# Side-chain swaps in a nanobody designed against the toxin RelE

The surface of RelE covered by the starting nanobody centres on the target's N-terminal strand and extends to neighbouring helices and the C-terminal tail. RelE is the toxin of a bacterial addiction module. All structures and binding effects described here are computed, and none is measured.

Target sequence: MNYSILSTEKFDKLLKRLARKHPSIKSDLTALLTSLQTDPTQGASLGRNCYKVRLAIKSKAKGKSGGARVITHLHISETTVILLTIYDKAEKEDLTPNELEELLAALAL

Starting binder: QVQLQESGGGLVQAGGSLRLSCAASGRTSDVKYMGWFRQAPGKEREFVAAIKLSWDGPNYADSVKGRFTISRDNAKNTVYLQMNSLKPEDTAVYYCAASTRPYSLNEYDYWGQGTQVTVSS

This is the structural model for those sequences.
Amino acid sequence: MNYSILSTEKFDKLLKRLARKHPSIKSDLTALLTSLQTDPTQGASLGRNCYKVRLAIKSKAKGKSGGARVITHLHISETTVILLTIYDKAEKEDLTPNELEELLAALAL
Amino acid sequence: QVQLQESGGGLVQAGGSLRLSCAASGRTSDVKYMGWFRQAPGKEREFVAAIKLSWDGPNYADSVKGRFTISRDNAKNTVYLQMNSLKPEDTAVYYCAASTRPYSLNEYDYWGQGTQVTVSS
Repeated sequence: MNYSILSTEKFDKLLKRLARKHPSIKSDLTALLTSLQTDPTQGASLGRNCYKVRLAIKSKAKGKSGGARVITHLHISETTVILLTIYDKAEKEDLTPNELEELLAALAL
Repeated sequence: QVQLQESGGGLVQAGGSLRLSCAASGRTSDVKYMGWFRQAPGKEREFVAAIKLSWDGPNYADSVKGRFTISRDNAKNTVYLQMNSLKPEDTAVYYCAASTRPYSLNEYDYWGQGTQVTVSS
């Protein structure tokens, strides 16, 4: 099964900011996209077909914890994974339920 | 409102390489994805690859993954498809396409006229 990988405007803006701090992050993310296309439910479930996926950042200094987190939404009927948001674990501990609801509401097109 | 012009097609022996280009002009500011489809004689048009213009995130069909690479130049108006390890099964007319839709890779609003790729055995 080959899932399409799409992203939100919020994800795109946050990735651009993180790429200025972490030069390898786009390359690191591309490797994760390859995995997500065949394993779209990876990571910790957040409910609502959403998952929290760890992203190792190769350009982070040795000893930095956590890397980044990518929040995904699995749209089963379209065979699609949507990248909702991304954050550096050093800057944000976790996503709140209200934040998740806001991300999902933004998908209404 | 968006015009797409493909180039780079041709005849190549199996195992060879070609690089397709697609230049976009017109009202490109609303375009979210650009990509490539192909259609062999007697077959349905099929998705090949697409790139998200905001950060260059790629998507590939399984049949081309590892052999084809989609990219674009820094001017952001030209998208490339590098096709390596070509097989006779890759023979088709290749179409560039552009989409204003952020959440679908299968619905494209603008299409080029196509460029023929022929891979001989």

Residues are numbered sequentially along each chain, without an antibody numbering scheme. Each variant is built on and compared with the reference, the best design up to that point.

## CDR2 beside the N-terminal strand

G57Y likely makes the nanobody a much tighter binder than the starting design. Binder Gly57 has no steady contact, whereas tyrosine packs against target Ile5 in the strand and Leu33 in a helix, although binder Asn59 stops packing on Ile5. The ring probably covers a hydrophobic patch that glycine leaves open. This variant becomes the reference.

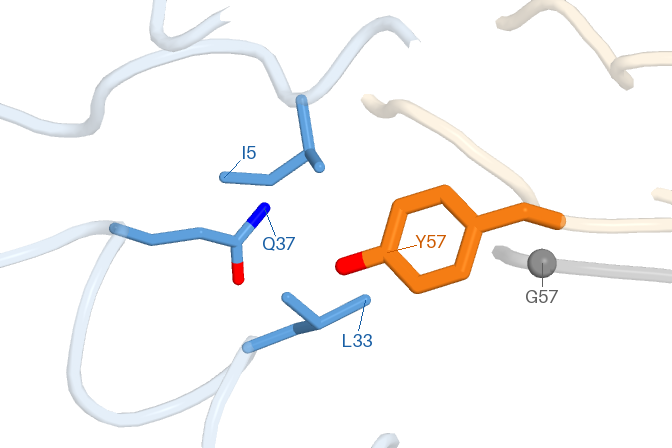
G57Y beside target Ile5, Leu33 and Gln37, with the old side chain in gray, the new one in orange and target residues in blue. Only one of the repeated predictions is pictured each time, with dashes for its possible hydrogen bonds; only those that persist from model to model count as bonds in the text.

With Y57R+L105G, the predicted hold on the target loosens sharply. In the reference, binder Tyr57 rests on target Ile5 and Leu33, and Leu105 in CDR3 rests on target Leu6. The variant has no reliable pose from which to read contacts. A charge beside hydrophobic residues and the removal of a leucine are both plausible costs, but their effects cannot be separated.

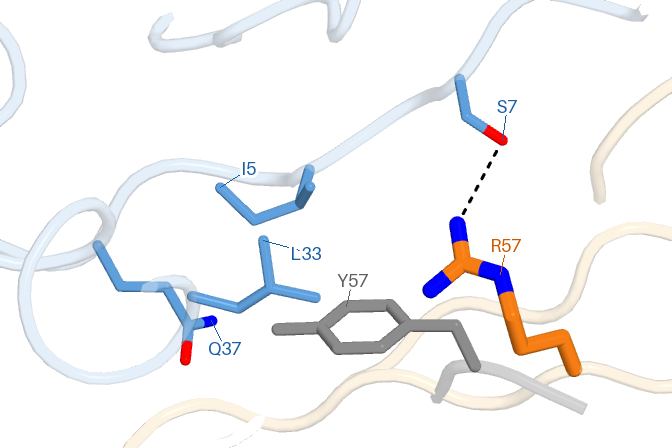
Y57R with target Ile5, Ser7, Leu33 and Gln37.

For N59R, the computed change in binding is a large decrease. Binder Asn59, in CDR2, packs on target Ser4 and hydrogen-bonds to the backbone of Ile5. The arginine variant cannot be placed with confidence. A short amide may suit this close approach to the strand better than a long, charged side chain.

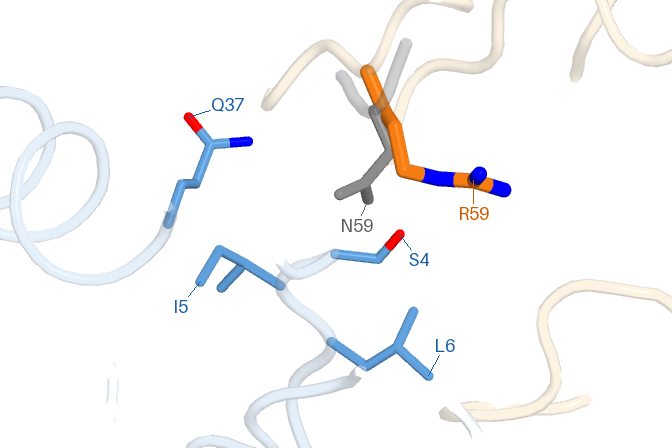
N59R with target Ser4, Ile5, Leu6 and Gln37.

Y57Q is predicted to be detrimental. Glutamine only grazes target Ile5 and Leu33, where tyrosine packs on both. Its flexible, polar side chain probably covers them less well than a ring, and Tyr57 stays.

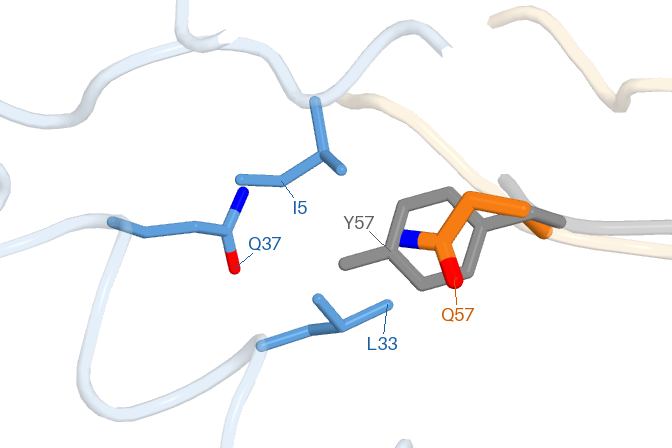
Y57Q with target Ile5, Leu33 and Gln37.

## CDR3 and CDR2 along the strand

P102D gives a predicted gain in affinity. Binder Pro102, in CDR3, makes only marginal contact with target Ser7. Aspartate packs on target Thr8, a contact that binder Tyr103 gives up, and hydrogen-bonds to the backbone of target Glu9. Carboxylates are good partners for exposed backbone NH groups at the start of a helix, which may explain the gain. The swap is carried forward.

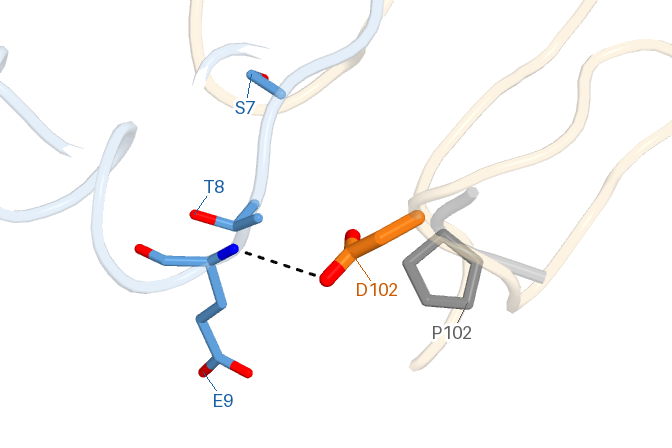
P102D with target Ser7, Thr8 and Glu9.

Y57M likely yields a looser binder than the reference. Methionine keeps the packing on target Ile5 and Leu33 and also reaches Leu6, while binder Trp55 loses contact with target Leu83. Hydrophobic contact alone thus seems insufficient at position 57, where the flat, rigid shape of a ring may matter.

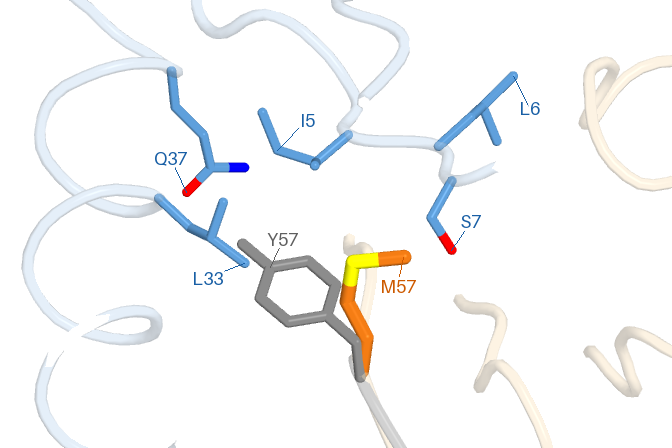
Y57M with target Ile5, Leu6, Ser7, Leu33 and Gln37.

With S104T, the modelled hold on the target tightens. Binder Ser104, in CDR3, lightly brushes target Leu6, and threonine brushes both Leu6 and Glu78. Such faint contacts do not explain the gain, though a β-branched side chain might steady the loop. Thr104 joins the reference.

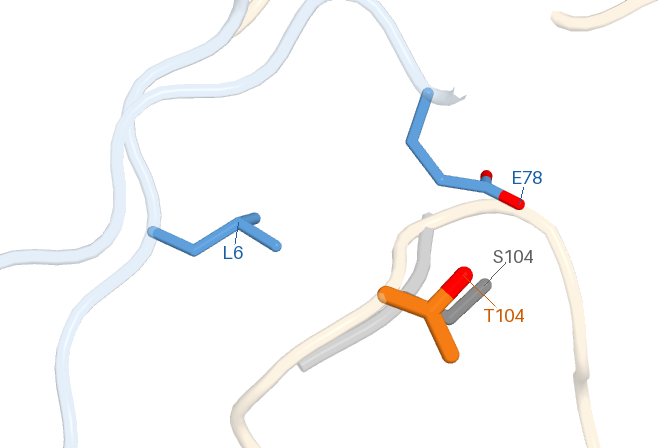
S104T with target Leu6 and Glu78.

## The helical pocket and the strand's contacts with CDR1 and CDR3

For W55F+L105A, the computed binding change is a steep decrease. Binder Trp55, in CDR2, packs into a pocket of target Phe11, Leu15, Leu29 and Leu33 and hydrogen-bonds to Ser7 and Asp12. Phenylalanine keeps that packing but makes neither bond. Binder Ala105 leaves target Leu6 and only skims Glu78 and Thr80, while binder Asn106 loses a hydrogen bond to Glu78. New contacts from binder Tyr57 to target Thr30 and Thr34 apparently do not compensate. Either swap could account for the decline.

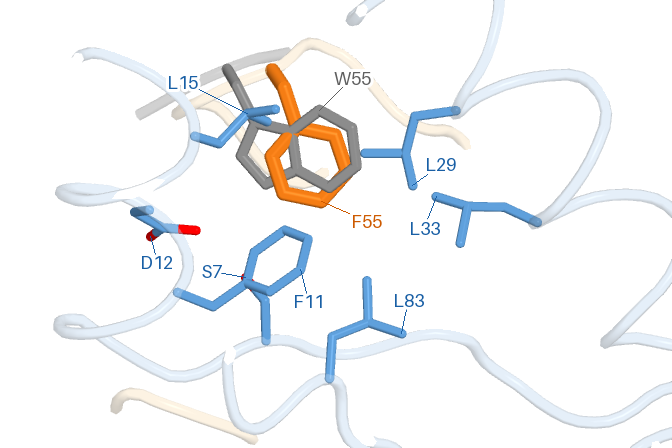
W55F with target Ser7, Phe11, Asp12, Leu15, Leu29, Leu33 and Leu83.

The computed verdict on Y33F is unfavourable. Binder Tyr33, in CDR1, packs on target Leu6 and hydrogen-bonds to the backbone of Ser7. Phenylalanine retains only the packing, suggesting that the hydroxyl contributes in this reference.

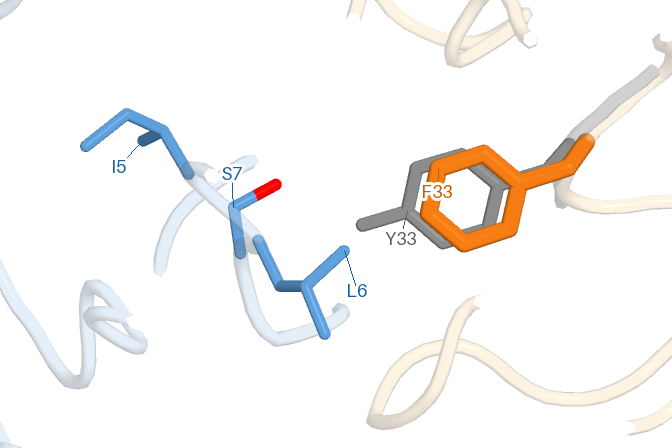
Y33F with target Ile5, Leu6 and Ser7.

W55N+L105W brings a large predicted loss of affinity. It replaces binder Trp55, with its pocket packing and hydrogen bonds, and Leu105, which sits on target Leu6. No dependable pose emerges. Asparagine may be too small and polar for the pocket, and tryptophan too bulky beside the strand, but neither is tested alone.

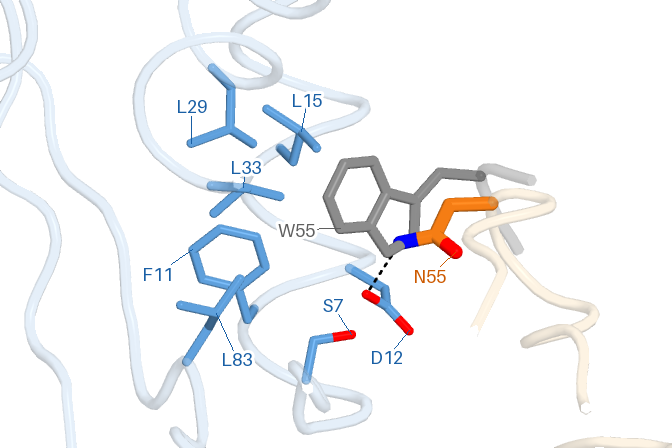
W55N with target Ser7, Phe11, Asp12, Leu15, Leu29, Leu33 and Leu83.

M34I+Y103L likely makes the binder tighter than the reference. Binder position 34, in CDR1, has no steady target contact before or after. In CDR3, Tyr103 merely grazes target Leu6, Ile82 and Leu109, whereas leucine packs on Thr8 and Leu107. Binder Tyr57 also gains a hydrogen bond to target Gln37. Meanwhile, binder Tyr33 loses its packing on Leu6 and its bond to Ser7, and Asp102 stops packing on Thr8. Leucine may fit more snugly, but an indirect effect of Ile34 cannot be excluded. Both swaps are carried forward.

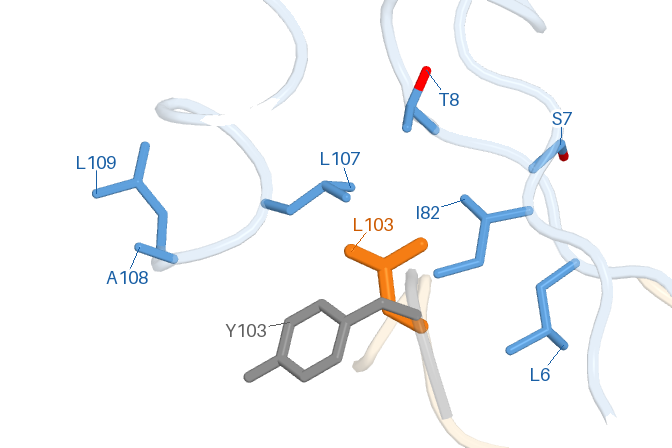
Y103L with target Leu6, Ser7, Thr8, Ile82, Leu107, Ala108 and Leu109.

## Polar contacts around the strand and first helix

With K52G+N106V, the predicted grip on the target loosens greatly. Binder Lys52, in CDR2, forms a salt bridge with target Asp12 and hydrogen-bonds to the side chain and backbone of Ser7. Binder Asn106, in CDR3, only just reaches target Glu78. Neither replacement makes a steady contact. Binder Tyr33 and Tyr57 pick up packing on target Leu6, and Tyr57 trades its bond to Gln37 for one to the Ser7 backbone. Losing the lysine's network is the likelier cause, although the pair does not isolate it.

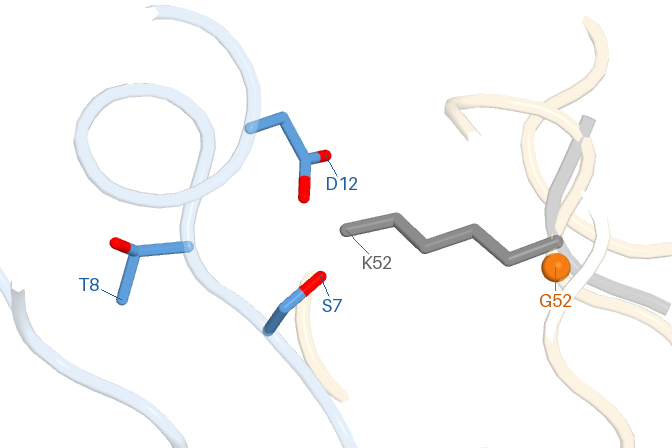
K52G with target Ser7, Thr8 and Asp12.

For S54G, the modelled change in binding is a decrease. Binder Ser54, in CDR2, packs against target Asp12 and hydrogen-bonds to it, while glycine has no lasting contact. The bonds from binder Trp55 to target Ser7 and from Tyr57 to Gln37 also disappear, as does the packing of Leu103 on Thr8. The serine may therefore both engage the carboxylate and help position its loop.

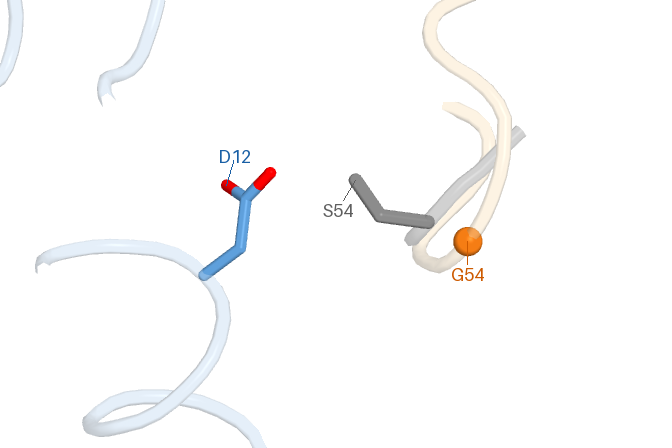
S54G with target Asp12.

Y33H is predicted to be about inconsequential. In the current reference, binder Tyr33 only brushes target Leu6 and Ser7, and histidine brushes Leu6 alone. Binder Asp102 loses its bond to the target Glu9 backbone without an evident net cost. This tolerance may reflect histidine's polar ring or the earlier loss of the Tyr33 hydrogen bond. The reference keeps tyrosine.

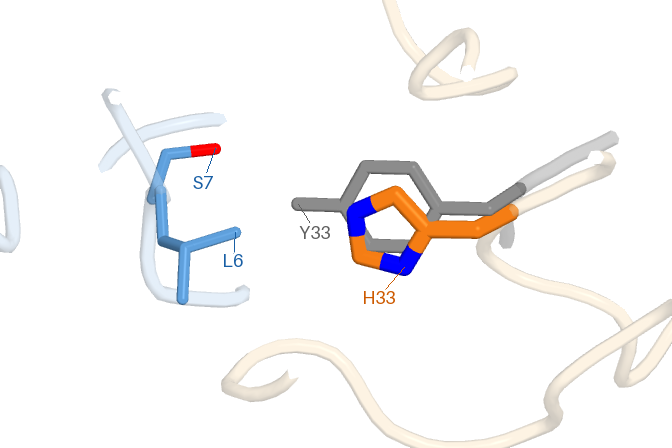
Y33H with target Leu6 and Ser7.

Y57N leads to a predicted loss of affinity. Asparagine hydrogen-bonds to the backbone of target Ile5 but gives up tyrosine's packing on Ile5 and Leu33 and its bond to Gln37. As with glutamine, an amide appears to be a poor substitute for the ring.

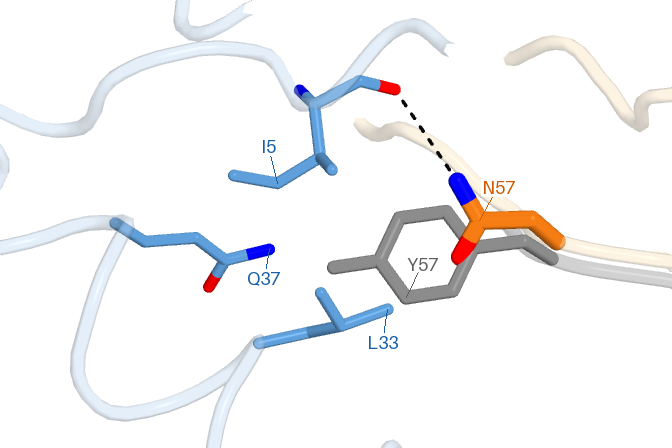
Y57N with target Ile5, Leu33 and Gln37.

Y57D+D102N likely produces a far looser binder than the reference. Binder Tyr57 covers target Ile5 and Leu33 and bonds to Gln37, while Asp102 bonds to the backbone of target Glu9 but lies close to its negative charge. The variant's pose is too uncertain to interpret. Asparagine would remove that repulsion, but any benefit may be masked by placing a carboxylate at the hydrophobic patch.

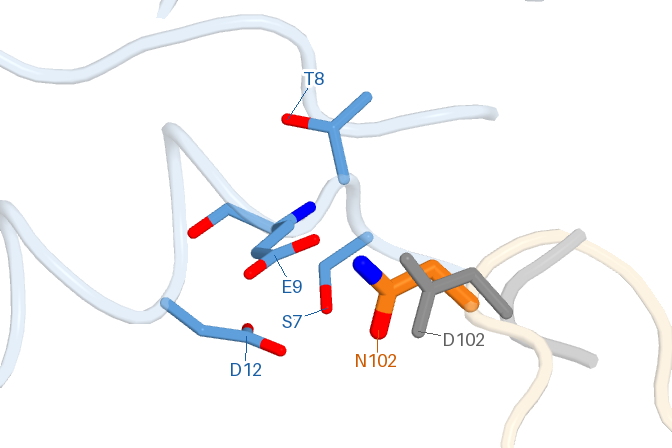
D102N with target Ser7, Thr8, Glu9 and Asp12.

## The final interface

The best design overall carries M34I+G57Y+P102D+Y103L+S104T. It is predicted to bind far more tightly than the starting nanobody, with a confidently modelled interface. Outside the CDRs, binder Asp62 and Lys65 hydrogen-bond to target Asn2 and Gln37, respectively.

Final binder: QVQLQESGGGLVQAGGSLRLSCAASGRTSDVKYIGWFRQAPGKEREFVAAIKLSWDYPNYADSVKGRFTISRDNAKNTVYLQMNSLKPEDTAVYYCAASTRDLTLNEYDYWGQGTQVTVSS

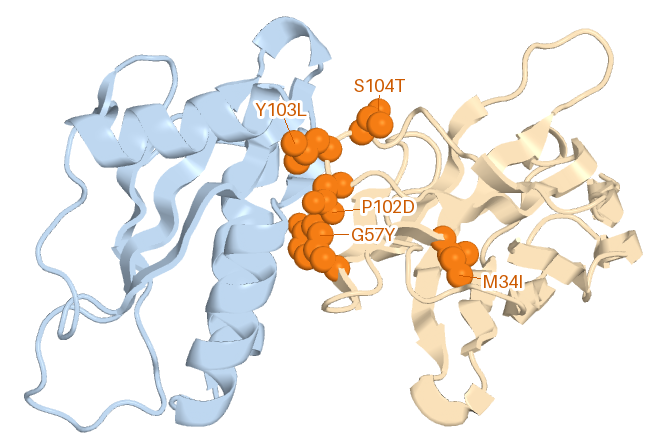
The whole final complex, with the target in pale blue, the binder in pale orange and side chains that differ from the start as orange spheres.

The predictions favor a binder anchored through CDR2. Single swaps support tyrosine at position 57 over target Ile5 and Leu33, serine at 54 against Asp12, and asparagine at 59 along the strand backbone. Binder Trp55 fills the hydrophobic pocket while making hydrogen bonds, and Lys52 supplies a positive charge to target Asp12 and bonds to Ser7. Both appear worth keeping, though they are changed only in paired swaps.

In CDR3, the predictions favor aspartate at 102 by the target Glu9 backbone and threonine at 104. Leucines at 103 and 105 suit target Leu107 and Leu6, again on paired evidence, with Leu103 accompanied by Ile34. Binder position 33 accepts tyrosine or histidine in the final setting.

The predictions argue against glycine, amides or methionine at 57, arginine at 59, glycine at 54, and phenylalanine at 33 where tyrosine bonds to the strand. More tentatively, they disfavor charges at 57, smaller side chains at 52 or 55, and much smaller or bulkier ones at 105.